Replacements in a nanobody designed against enterobactin synthase subunit E

The target was enterobactin synthase subunit E from Pseudomonadota, possibly a single domain of it: MLLRHPAVIHAALVSMEDELLGEKSCAYLVVKEPLRAVQVRRFLREQGVAEFKLPDRVECVASLPLTPVGKVDKKQLRQRLASRSPL

The starting nanobody, numbered sequentially rather than by an antibody scheme, was: QVQLVESGGGLVQAGGSLRLSCAASERISSRYTMGWFRQAPGKEREFVAAILWSSGNTDYADSVKGRFTISRDNNKNTISLQMNSLKPEDTAVYYCAAAPYFTDYRYEGDYEHWGQGTQVTVSS

Here is the predicted structure of the unmutated complex.
């Protein structure tokens, strides 16, 4: 779904348990131009994505971490998400 | 889609107090950060205060810290802004807004839903 956005080169969506929210999620994006969560969430709504499936956080990154076999390493991305604090 | 409606604005003398309220059209998700912004004539809209719905944690602009208190009421599905020790420079239209949990809550561009605003005028 996110790969349909013209500015998005690569995307990975990860989620994990959260004591305050039940579950929290982050979209990690490699982009041609910077995107903010409002823009990404609006785009996904326009594509028909349900509210509860929208990412809570959007991070623009230079590259996505890869496993030795060349797939996106979502474990590393979840570890990054776990260390971030909200308000 | 969440709709936000502010109330409680008005005219008050310097040193006085006002309490603003913001009602949401649907139950506010624990995933939202709620905020107050204000815009004085001829100025850009500026951050005033924010509260995370899930935790109740708050933050304030330096210019209002110690004088303003943001709060939430789960039962009434509202947030409020208690404004004490008001000054003429607090005169502005005050806006209620909502954004996703992990936003830059001080940046107005990250807020997805906005109220119509309520006028606060502080006379000297």
């Amino acid at each position: 779904m996110l790969l349909r956005h013209p500015a998005v080169i690569h995307a990975a969506l990860v989620s994990m348990e959260d004591e305050l929210l039940g579950e929290k999620s982050c979209a990690y994006l490699v982009v041609k131009e910077p995107l903010r969560a409002v823009q990404v969430r609006r785009f996904l709504r326009e594509q028909g994505v349900a509210e509860f499936k929208l990412p809570d956080r959007v991070e623009c990154v230079a590259s996505l971490p890869l496993t030795p076999v060349g797939k996106v390493d979502k474990k590393q991305l979840r570890q990054r998400l776990a260390s971030r604090s909200p308000l | 889609q969440v709709q936000l409606v502010e109330s409680g604005g008005g005219l008050v003398q310097a040193g006085g107090s006002l309490r603003l309220s913001c009602a949401a059209s649907e139950r506010i998700s624990s995933r939202y950060t709620m905020g107050w912004f204000r815009q004085a004539p001829g100025k850009e809209r500026e951050f005033v205060a924010a509260i995370l719905w899930s935790s109740g944690n708050t933050d304030y602009a330096d210019s209002v810290k110690g004088r303003f208190t943001i709060s939430r009421d789960n039962n009434k599905n509202t947030i409020s802004l208690q404004m004490n020790s008001l000054k003429p420079e607090d005169t502005a239209v005050y806006y209620c807004a909502a954004a996703p949990y992990f936003t830059d809550y001080r940046y107005e561009g990250d807020y997805e839903h906005w109220g119509q605003g309520t006028q606060v005028t502080v006379s000297s």

All structures and binding effects described here were predicted by computation, and none was measured at the bench.

The first mutant, N57M, changed a CDR2 asparagine that lay against target L87 and hydrogen-bonded to its backbone. Predicted binding was reduced, so the starting nanobody remained the parent sequence. The complex could not be modelled reliably, but a methionine side chain cannot donate a hydrogen bond, and its hydrophobicity probably did not compensate.

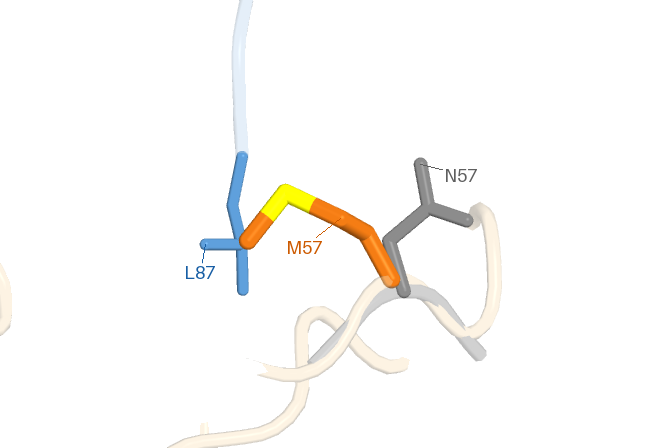
N57M is overlaid on the parent pose beside target L87, with the old side chain gray, the new one orange and the target blue. Only one of the repeated predictions is pictured each time, with dashes for its possible hydrogen bonds; the description keeps to bonds found in a majority of the models.

N57D/D59E changed the same asparagine along with a nearby aspartate that grazed target L87. Predicted binding was greatly reduced, and no dependable pose emerged. Aspartate also lacks the amide donor, although the effects of the two replacements could not be separated.

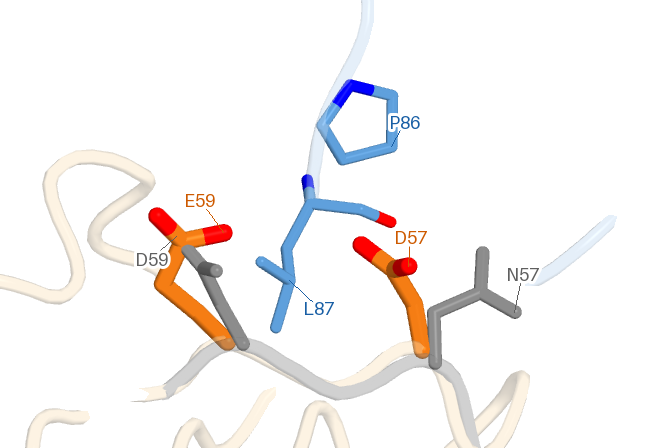
N57D/D59E is overlaid on the parent pose near target P86 and L87.

In CDR3, Y105S/E112D replaced a tyrosine resting on target L87 and a glutamate salt-bridged to target R41 and R45. The pair sharply reduced predicted binding and left the new contacts uncertain. The shorter aspartate may have struggled to reach both arginines, and serine offered little surface to the leucine.

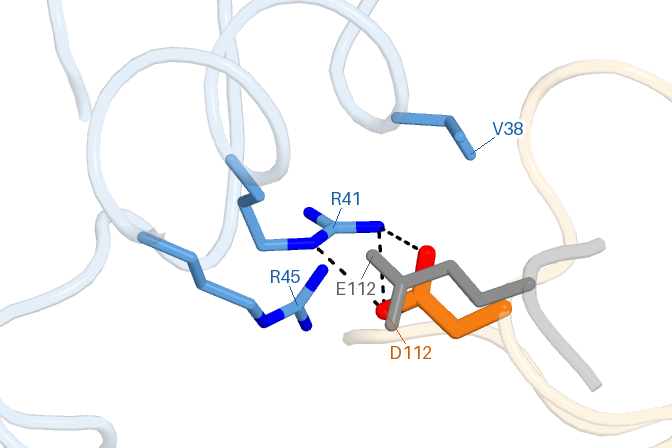
E112D is shown with target V38, R41 and R45.

S30R/S55P altered two peripheral serines, S30 in CDR1 brushing target L20 and L21, and S55 in CDR2 brushing L20. Predicted binding was much reduced. With no trustworthy pose the cause stayed open, though proline could have distorted the CDR2 turn.

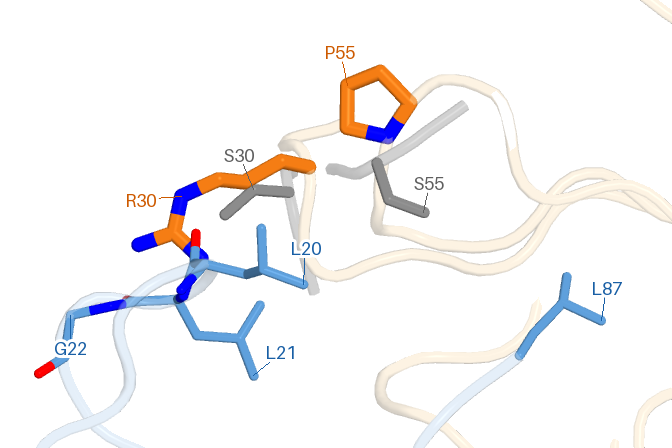
S30R/S55P is overlaid on the parent pose near target L20, L21, G22 and L87.

R31S removed a CDR1 arginine that leaned on target L21, hydrogen-bonded to the backbone of target E23 and formed a salt bridge with target D56. This reduced predicted binding. The mutant could not be placed with confidence, but serine was presumably too short for those contacts and had no charge to offer.

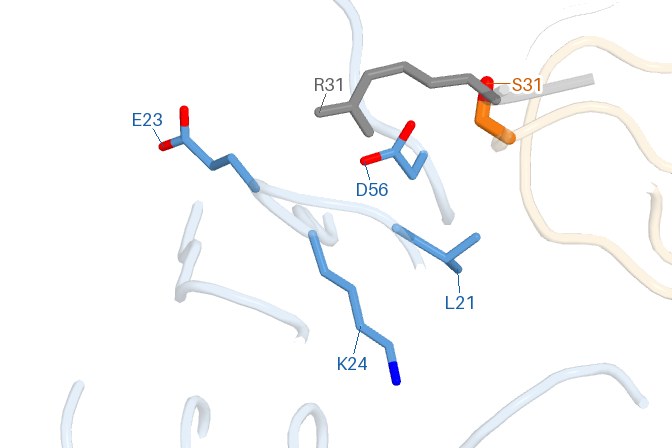
R31S is shown with target L21, E23, K24 and D56.

Y101M exchanged a CDR3 tyrosine that sat against target L21 and P86. Predicted binding was improved, and this became the parent sequence. Methionine kept both contacts, while binder R31 gained packing against target D56 and binder F102 lost it against target K24. A flexible, nonpolar chain may have fitted the leucine and proline better than a rigid ring.

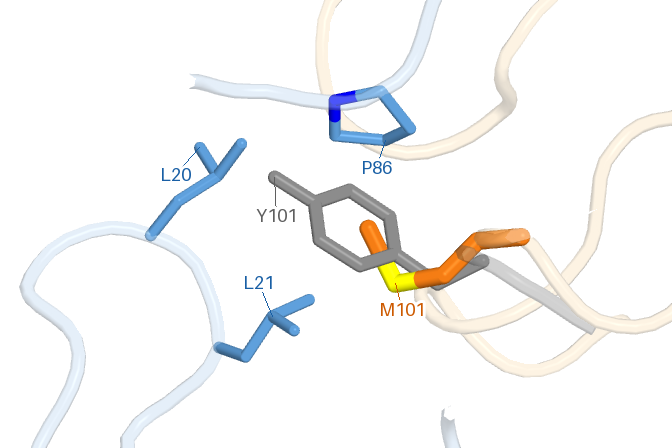
Y101M is shown with target L20, L21 and P86.

Next came L52Y/T58I in CDR2, where the leucine contacted target P86 and L87 and the threonine only skimmed L87. The result was strongly reduced predicted binding, without a reliable pose. Tyrosine may have been too bulky for the leucine's place, though T58I could have contributed.

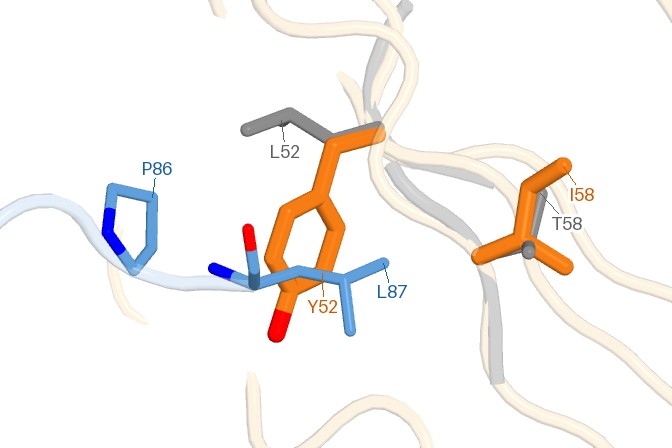
L52Y/T58I is overlaid on the parent pose beside target P86 and L87.

Y32F/Y111R changed two lightly engaged tyrosines, Y32 in CDR1 near target R41, R45 and E51, and Y111 in CDR3 near target V38. Predicted binding was greatly reduced. Neither new residue held a steady target contact, although binder F102 picked up target L21. Phenylalanine lacked a hydroxyl for its charged neighbours, and the added arginine may have been unwelcome near an arginine-rich helix.

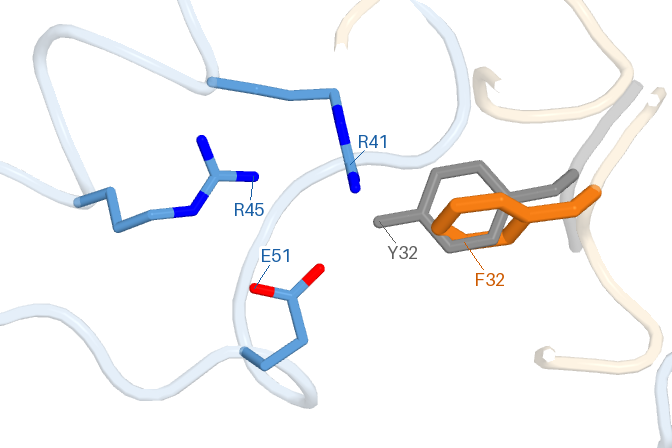
Y32F is shown with target R41, R45 and E51.

L52E/M101G replaced the leucine on target P86 and L87 and the methionine on target L21 and P86. Together they severely reduced predicted binding, and the binding mode was uncertain. Putting a charge at one hydrophobic contact and deleting the side chain at the other probably left this nonpolar surface poorly covered.

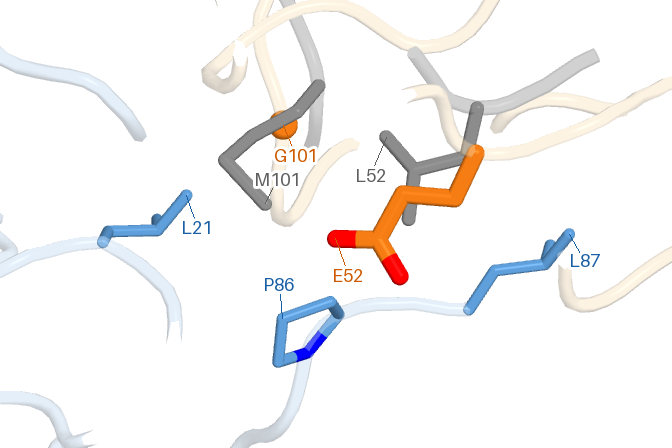
L52E/M101G is shown with target L21, P86 and L87.

M101Y/Y105P returned tyrosine to the site on target L21 and P86 and put proline in place of the ring on target L87. Predicted binding was reduced by a wide margin. Both new residues kept those partners, but binder N57 no longer packed against L87. Undoing the earlier methionine gain probably accounted for some of the loss, so the cost of proline was unclear.

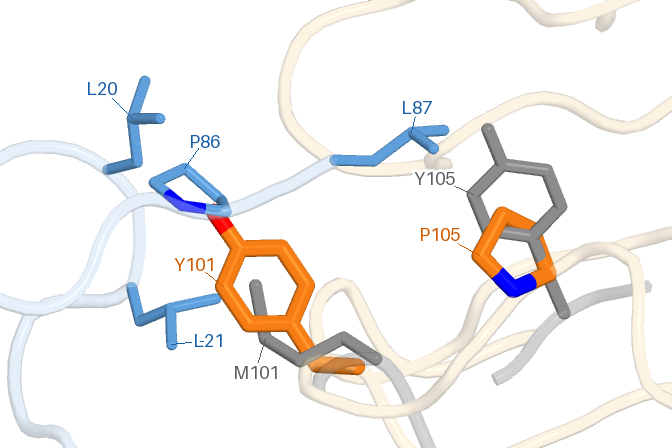
M101Y/Y105P is shown with target L20, L21, P86 and L87.

P100A/G109L changed a CDR3 proline lying against target R41 and a glycine just within reach of target V38. This mutant improved predicted binding, and both replacements joined M101 in the parent sequence. Their own contacts stayed much the same, while binder Y32 gained a hydrogen bond to target E51 and binder S54 lost its packing on target L20. The loops may have settled differently, but neither replacement could be credited alone.

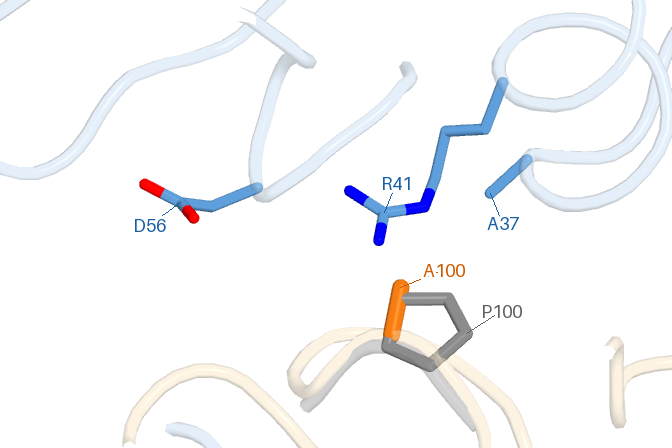
P100A is shown with target A37, R41 and D56.

L109W/H113E replaced the new leucine, which grazed target V38, and a CDR3 histidine that grazed target R45. Predicted binding was sharply reduced. Tryptophan lay against target R36 and binder D104 gained a salt bridge to target R57, but the glutamate found no steady partner. Binder Y32 lost its hydrogen bonds to target R45 and E51, and binder F102 lost its packing on target R84, suggesting that the new contacts came at the expense of more valuable ones.

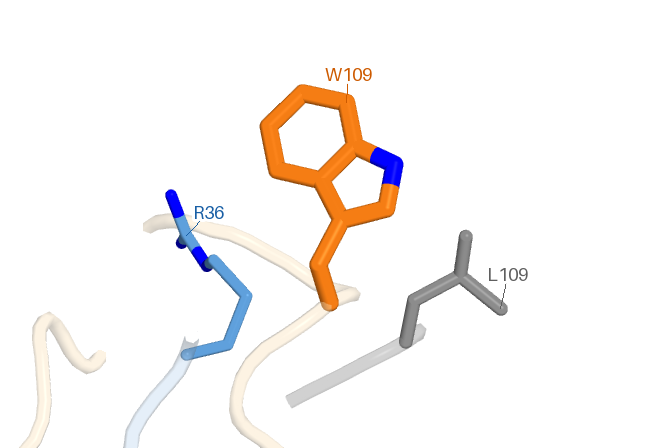
L109W is shown with target R36.

Y107Q replaced a CDR3 ring that rested on target R36. Predicted binding was essentially unchanged, and the parent sequence kept its tyrosine. Glutamine scarcely reached R36, so the ring's packing apparently contributed little.

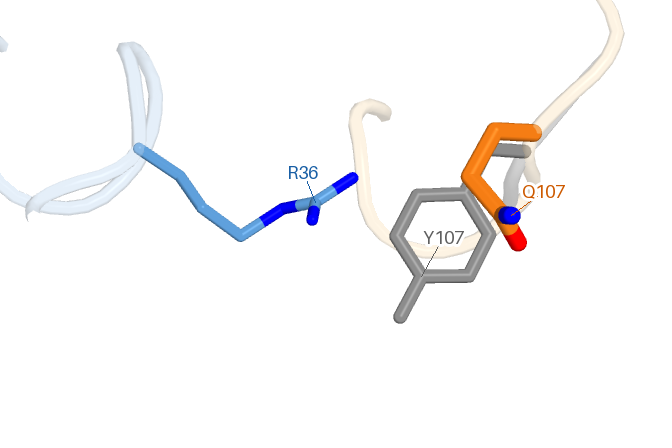
Y107Q is shown with target R36.

N57T/L109R revisited the asparagine bonded to the backbone of target L87 and the leucine near target V38. The combination reduced predicted binding. Threonine still lay against L87 but made no hydrogen bond, while arginine stayed marginal at V38. The missing bond was the likelier cause, consistent with the other replacements of binder N57.

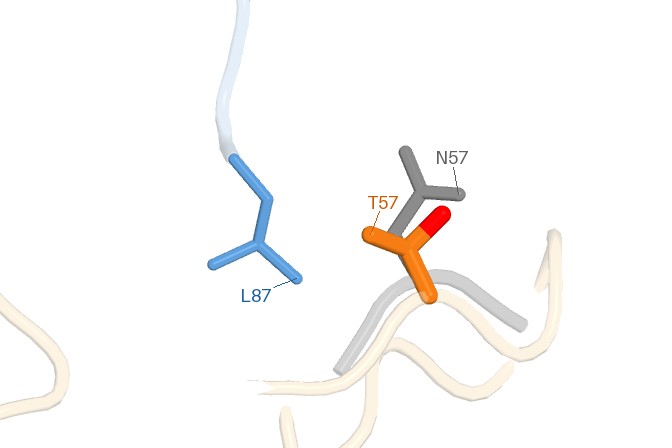
N57T is shown with target L87.

L52Y/S55T changed the leucine covering target P86 and L87 and a serine at the fringe of target L20 and L87. Predicted binding was greatly reduced. Tyrosine retained L87 but lost P86, threonine remained peripheral, and binder E112 gained packing on target R41. Both mutants containing L52Y had fared badly, which suggested that the ring fitted poorly, though it was never tested alone.

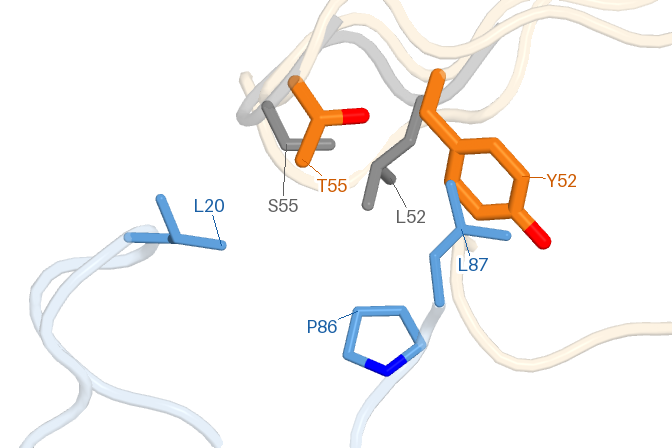
L52Y/S55T is shown with target L20, P86 and L87.

S30R/Y105N replaced the serine skimming target L21 and the tyrosine on target L87. Predicted binding was improved, and the pair entered the parent sequence. Arginine only brushed target L20 and L21, and asparagine kept the L87 packing, so the contacts did not explain the gain. In hindsight, proline looked the more probable culprit in S30R/S55P, although the parent sequence had since changed.

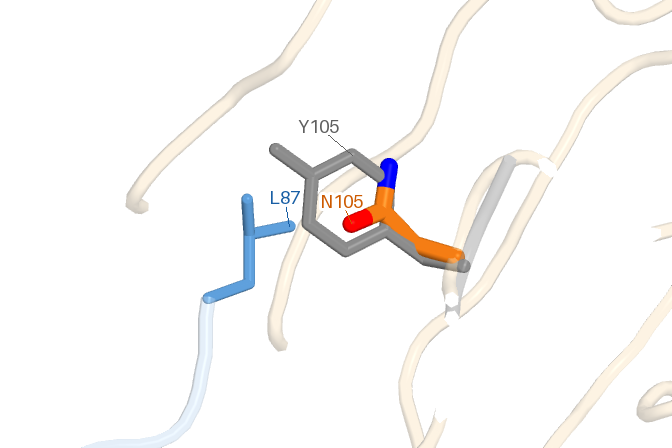
Y105N is shown with target L87.

M101Y, on its own, replaced a methionine that now touched target L21, D56 and P86. It strongly reduced predicted binding and was not kept. Tyrosine held L21 and P86 but missed D56, supporting the idea that a flexible chain followed this surface more closely.

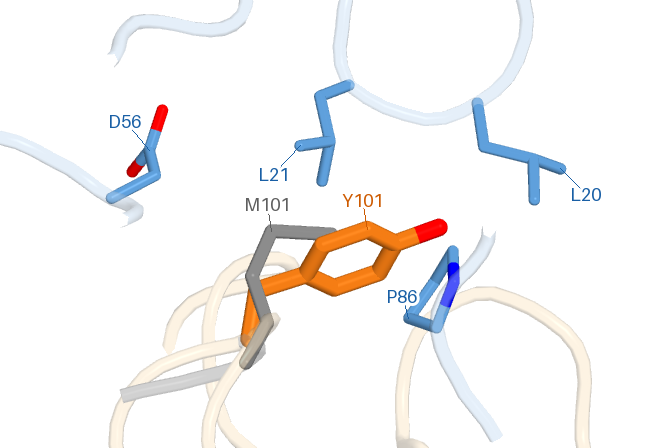
M101Y is shown with target L20, L21, D56 and P86.

The best design carried S30R/P100A/Y101M/Y105N/G109L, with a confidently modelled interface and predicted binding greatly improved over the start: QVQLVESGGGLVQAGGSLRLSCAASERISRRYTMGWFRQAPGKEREFVAAILWSSGNTDYADSVKGRFTISRDNNKNTISLQMNSLKPEDTAVYYCAAAAMFTDNRYELDYEHWGQGTQVTVSS

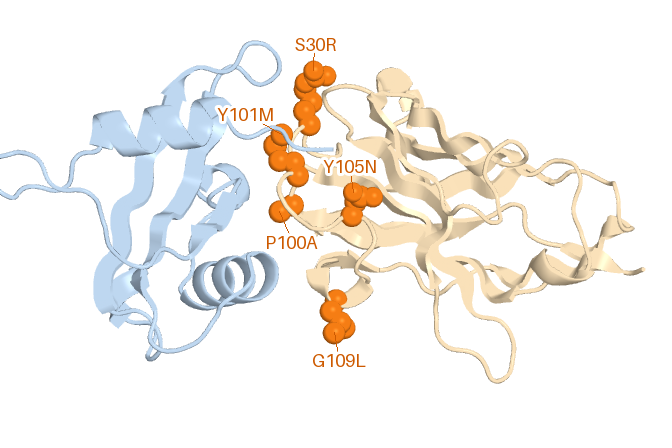
The whole complex is shown with the target pale blue, the binder pale orange and the side chains that differ from the start as orange spheres.

Taken together, the predictions favored aliphatic side chains over the target's nonpolar L21, P86 and L87. The clearest preference was for methionine over tyrosine at binder position 101, and paired replacements suggested leucine over tyrosine or glutamate at 52. Binder F102, never replaced, covered target D56, R57 and R84 through P86.

Around that patch, the predictions favored specific polar partners: binder R31 for target D56 and the E23 backbone, binder N57 for the target L87 backbone, and probably binder Y32 for target R45 and E51. Acids met the target's arginines, with binder E112 bridging R41 and R45 and the untested binder D110 pairing with R36. Aromatic rings appeared dispensable at binder positions 105 and 107, while binder A100 with L109, and R30 with N105, were supported only as pairs. The predictions argued against shortening binder R31 or losing the N57 amide and, more tentatively, against shortening E112, removing the Y32 hydroxyl, or placing proline at 55 or tryptophan at 109.